# Editing a minibinder against a Sphingomonadales DUF2958 protein

The target, a DUF2958 domain-containing protein from Sphingomonadales: MMNIRREVEARLKGFPLYSQEKLADPIVHCKLFHAYGSATWYLTEFDGQDIAFGYVTGMVADEWGYVAISELEALRIAKTIPRIECDVHFRPIIFSKLRIQEGF

The starting binder, a helical protein of 90 residues: MTAAEIRQRLITLLRRGGFPDFDDAEASEYIRRAAKAAGSYEEFLFALQRFYVRQARKQGFSRQEADREYRKIVKENPDDFEEAWRILRQ

Predicted starting complex, target first:
């Protein structure tokens, strides 16, 4: 059961886009990761529909940015197996401590 | 139009947003890498947005202000961004 949309909706409820923009040290609520690669999304905000905001590692550069949950859901192995999974054990954590915990 | 020329065209467009004072060589390299890494046009636009917002925030602008300007630039120049994606994703 790798329904990342359900996890994103539940974990980021109450944190719409821009809700944490004035915080120097926002709370990360959700970690999505590429099960077969290095890309990881540490999400802080979600528009309630499709667009999330967070810190992305393991891609072009480590940086804050947007991602469409529908695009992540569409990434598949053999057209059926999701490439992107949610870390179901991830607990909310402020970004500065997350950096230490994850080593980025 | 060459890959280098279209990257410079996008840089020119992004500068019209009024925020970003960024290095052309850095921007050009970022655009090149973003086009190679993106699996879709939407991902390409999000990658460019990440770069744009980062530069704007270094200059003291909020993420919301930068996003508004970025969306305006893309909305006003859709053919340029679409052509850039088509050319650069090779």

The site centers on target strands carrying Phe53 and Glu63 through Ala68. Around them lie the target's Tyr18, Glu21, Val60 and Glu71, and the binder meets this surface with helices 2, 3 and 4. All structures and effects here come from comparing computer predictions, and none is measured.

## The two ends of the site: target Glu71 and Tyr18

The first round makes the edit E42H. The binder's Glu42, on helix 3, rests against the target's Glu71, putting like charges together. Once E42H is made, the predicted interaction is essentially preserved, and the starting sequence remains the working design. His42 hydrogen-bonds to Glu71, but relieving the repulsion this way apparently gains little.

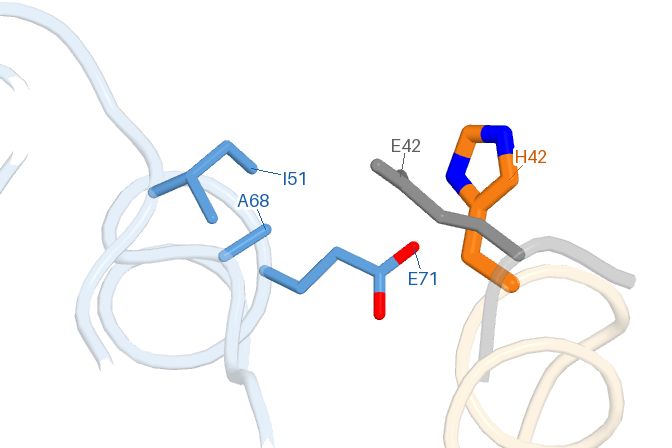
E42H near target Ile51, Ala68 and Glu71, with the old side chain gray, the new one orange and target residues blue. These views use one predicted model apiece and draw its polar contacts as dashes; a bond that most other predictions lack is treated as absent in the text.

Next comes R63K, on helix 4. The binder's Arg63 lies against the target's Tyr18, Glu21 and Phe53, forms a salt bridge with Glu45 and hydrogen-bonds to Tyr66. The variant is predicted to be less able to bind and is dropped. It cannot be placed reliably on the target. Lysine keeps the charge, so arginine's reach and flat guanidinium group may also matter.

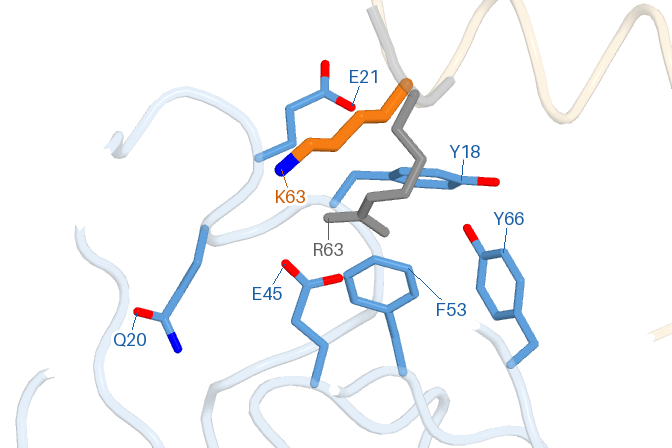
R63K laid onto the earlier pose, near target Tyr18, Glu21, Glu45, Phe53 and Tyr66.

E42Y and Q49I are tried together, replacing the glutamate beside target Glu71 and a glutamine that leans on target Tyr66. The binder's modelled hold is weaker, and neither edit is kept. With no dependable structure for the complex, the loss cannot be traced to either one.

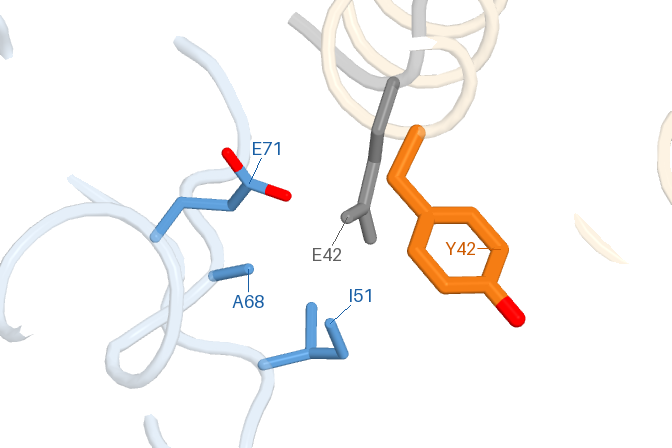
E42Y near target Ile51, Ala68 and Glu71.

The following round pairs R54H with R63W. The binder's Arg54 forms a salt bridge with the target's Glu63, while its Arg63 forms one with the target's Glu45. Predicted binding moves downward, so the working design stands. The binding position becomes uncertain. Giving up these charge pairs on an acidic surface is a plausible cause, though the edits' shares are unknown.

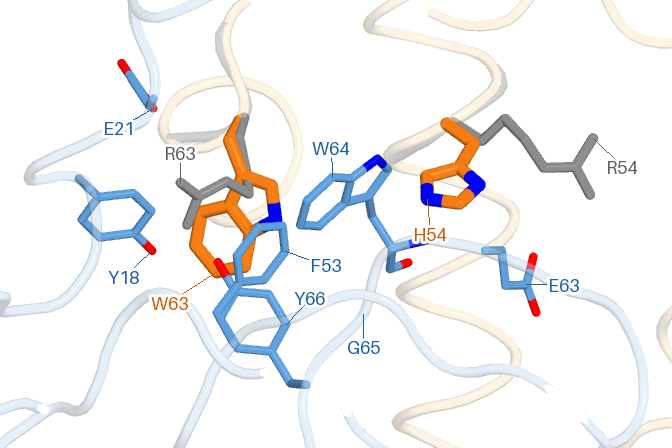
R54H and R63W laid onto the earlier pose, with target Tyr18, Phe53, Glu63 and Tyr66.

## Target Val60 and the acidic edge

A37G removes a methyl group on the binder's helix 2 that only grazes target Val60. With this edit, the computed interaction stays about the same, and it is not adopted. Gly37 has no lasting contact with the target, suggesting that the methyl contributes little.

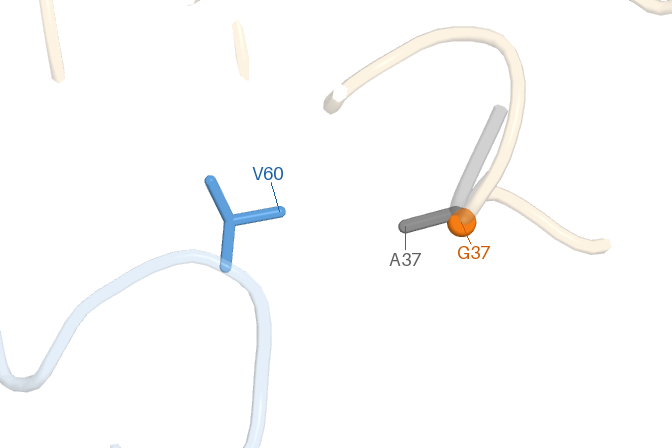
A37G near target Val60.

E42R returns to the binder glutamate pressed against target Glu71. This variant is expected to bind better and becomes the working design. Arg42 forms salt bridges with the target's Asp50 and Glu71 and packs against Ala68 and Glu71, while the binder's Phe46 gains contact with target Ile51. The likely reason is that repulsion becomes attraction, which the shorter, mostly neutral histidine could not fully achieve.

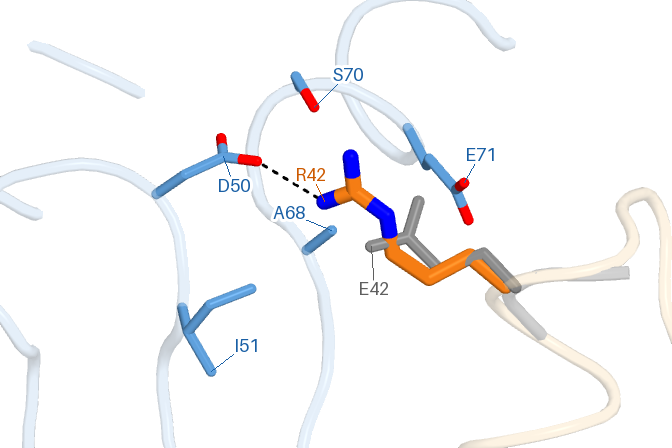
E42R among target Asp50, Ala68, Ser70 and Glu71.

A47F enlarges a helix 3 alanine that has no consistent target contact. The binder's predicted hold is far stronger, and the edit is carried forward. Phe47 settles against the target's Met59 and Val60, probably burying nonpolar surface that alanine could not reach. The binder's Arg50 also shifts, losing its salt bridge with target Glu63 and its contact with Trp64, and gaining a hydrogen bond to the backbone of Tyr66.

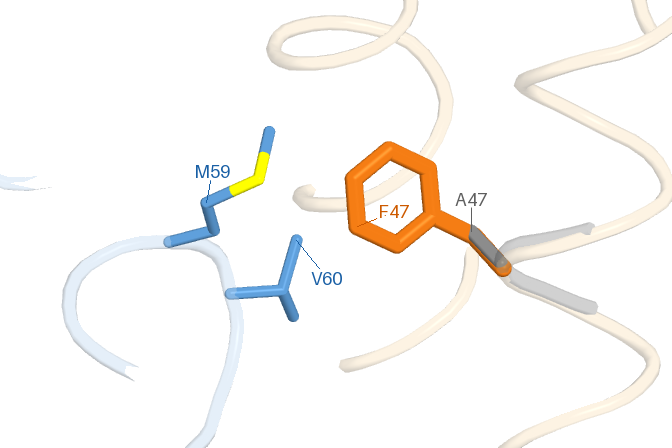
A47F beside target Met59 and Val60.

## The central strand and the pocket at target Phe53

R63F puts an aromatic ring in place of the binder arginine that sits among target Tyr18, Glu21 and Phe53 and pairs with Glu45. Predicted binding falls steeply, and Arg63 stays. No trustworthy arrangement of the complex emerges. A ring might seem suited to aromatic neighbors, but it offers nothing to the pocket's acidic groups.

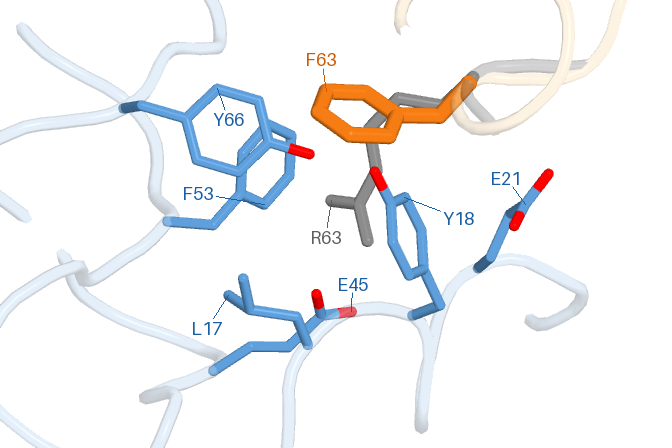
R63F laid onto the earlier pose, near target Tyr18, Glu21, Glu45, Phe53 and Tyr66.

Y41L and R50A come together. The binder's Tyr41 makes no regular target contact, while its Arg50 lies over the target's Glu63 and Gly65 and hydrogen-bonds to the Tyr66 backbone. Once both edits are made, the modelled interaction is greatly strengthened, and both join the working design. Leu41 stays clear of the target, and Ala50 touches only Glu63. These contacts do not explain the gain. A smaller residue 50 may let the helix seat better, or Leu41 may help the binder's fold, but neither edit is tested alone.

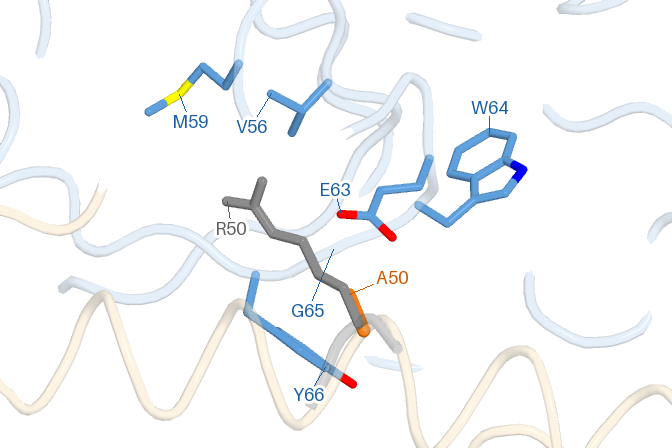
R50A near target Met59, Glu63, Trp64, Gly65 and Tyr66.

## The rim along helices 2 and 3

R33K and A37M both alter helix 2. The binder's Arg33 packs against target Val60 and hydrogen-bonds to its backbone, while Ala37 brushes Met59 and Val60. The variant is predicted to bind about equally well and is set aside. Lys33 loses the hydrogen bond and nearly all contact, while Met37 lies against both nonpolar residues. A loss and a gain could be cancelling, or both could be minor.

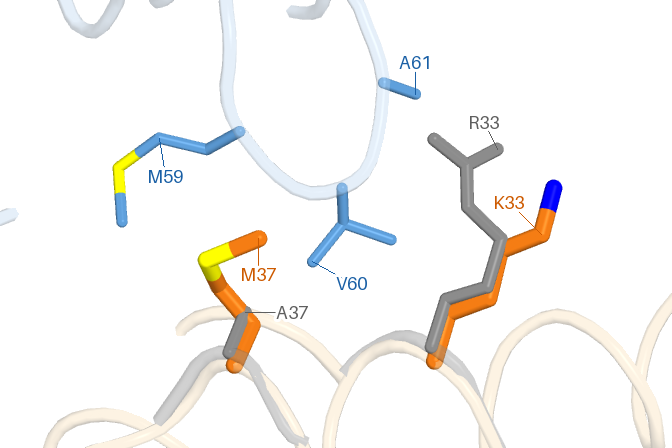
R33K and A37M near target Met59, Val60 and Ala61.

A37M is then tried alone, again replacing the alanine that skims target Met59 and Val60. The computed hold is about unchanged, so Ala37 stays. Met37 packs as it did in the pair, without evident benefit. This suggests that R33K also costs little, and shows that added contact need not improve a prediction.

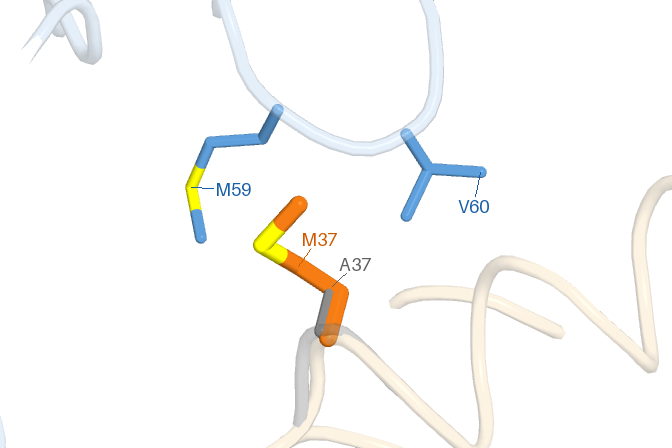
A37M beside target Met59 and Val60.

Q55H changes a helix 3 glutamine with no persistent target contact. Predicted binding holds roughly level, and the working design keeps Gln55. His55 does not engage the target either, which probably explains the indifference.

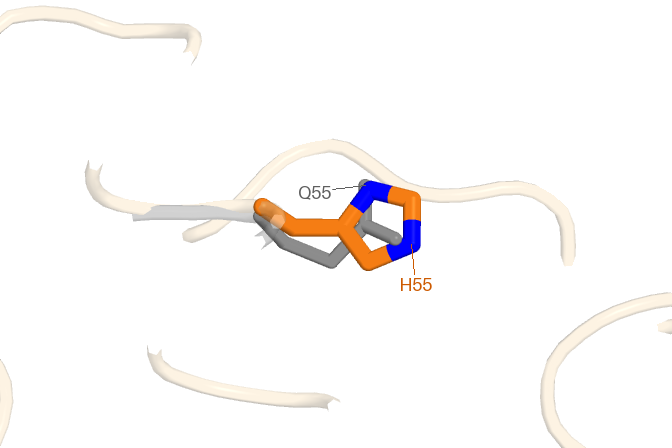
Q55H, with no target residue close enough to draw.

## Around target Tyr66 and Glu63

D67M replaces a helix 4 aspartate that both packs against and hydrogen-bonds to the target's Tyr18 and Tyr66. After this edit, the predicted interaction is severely undermined, and Asp67 is retained. The model finds no convincing placement for the binder. Methionine cannot match a carboxylate's hydrogen bonds to tyrosine hydroxyls, which probably help fix this helix in place.

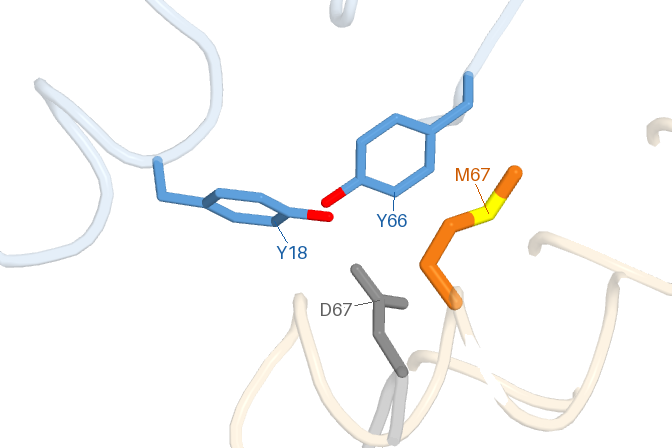
D67M near target Tyr18 and Tyr66.

S40I is combined with A50G. The binder's Ser40, in a loop, hydrogen-bonds to target Glu71, and its Ala50 rests on target Glu63. The variant is expected to be far less able to bind and is discarded. Ile40 touches Glu71 without the hydrogen bond, Gly50 only grazes target Trp64, and the binder's Arg42 loses a hydrogen bond to target Ser70. A nonpolar group beside a charge could be responsible, as could a glycine loosening helix 3.

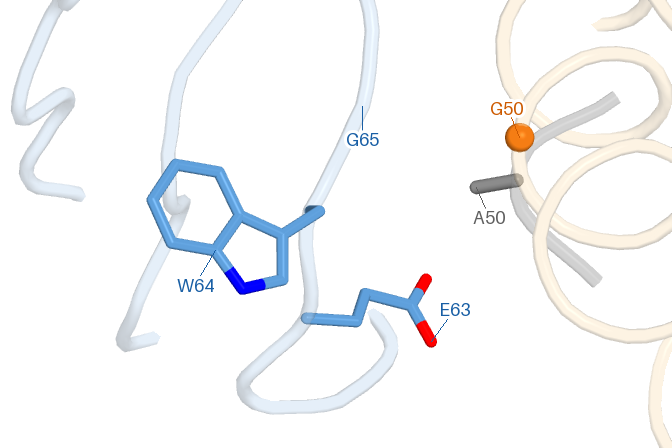
A50G near target Glu63, Trp64 and Gly65.

A50Y and F51H alter neighboring binder residues, the first packed against target Glu63 and the second only just reaching it. The modelled hold is much weaker, and the working design is unchanged. Tyr50 spreads over the target's Phe53, Glu63, Trp64 and Gly65, while His51 makes no stable contact. The binder's Tyr30 loses its hydrogen bond to Glu63 and its packing on Val60 and Glu63. The bulky tyrosine may push helix 2 away, although losing Phe51 could also disturb the fold.

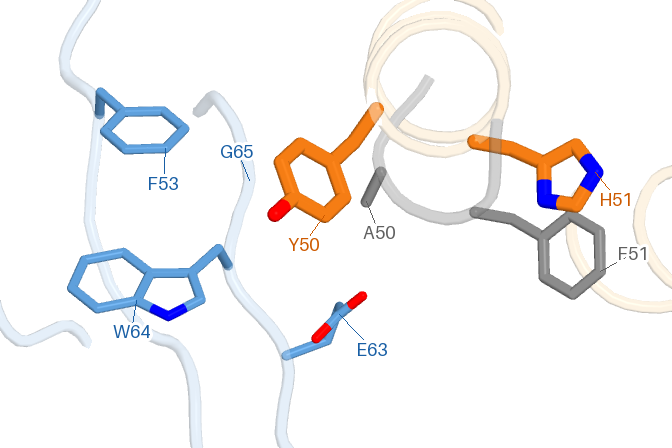
A50Y and F51H near target Phe53, Glu63, Trp64 and Gly65.

R63Q substitutes a neutral, polar side chain for the binder arginine that pairs with target Glu45 and contacts Tyr18, Glu21, Phe53 and Tyr66. Predicted binding drops sharply, and the edit is not kept. Gln63 preserves the packing and hydrogen bonds but loses the salt bridge. Farther off, the binder's Arg42 loses its links to target Ser70 and Glu71, among other shifts. Together with the lysine result, this suggests that the pocket needs both arginine's charge and its shape.

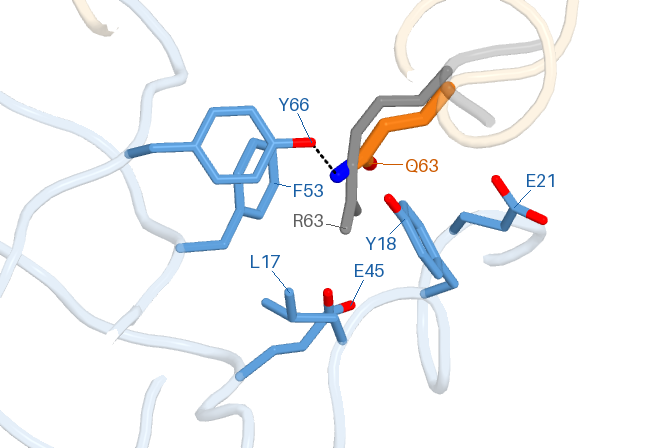
R63Q among target Tyr18, Glu21, Glu45, Phe53 and Tyr66.

## The whole interface

The best design carries Y41L, E42R, A47F and R50A. It is predicted to bind far better than the start, with a confidently modelled interface.

Its sequence: MTAAEIRQRLITLLRRGGFPDFDDAEASEYIRRAAKAAGSLREFLFFLQAFYVRQARKQGFSRQEADREYRKIVKENPDDFEEAWRILRQ

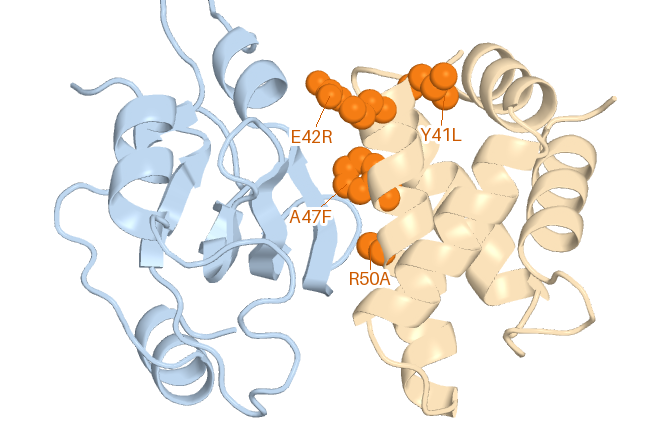
The final complex, with the target pale blue, the binder pale orange and the side chains that differ from the start as orange spheres.

The predictions favor a binder that answers this target's acidic groups with well-placed arginines: Arg63 toward target Glu45, and Arg42 toward target Asp50 and Glu71. They also favor a large nonpolar side chain, Phe47, against target Met59 and Val60, and a hydrogen-bond acceptor, Asp67, between target Tyr18 and Tyr66. Alanine is preferred at binder position 50 in company with Leu41, although the evidence there comes entirely from paired edits.

The binder's Tyr30, Ser40, Phe46, Gln49 and Arg54 make supporting contacts whose individual value is untested, while positions 33, 37 and 55 appear tolerant of the changes tried. The predictions argue against replacing Arg63, even with lysine, against a nonpolar substitute for Asp67, and against leaving an acid facing target Glu71. More tentatively, they disfavor both glycine and a bulky ring at binder position 50.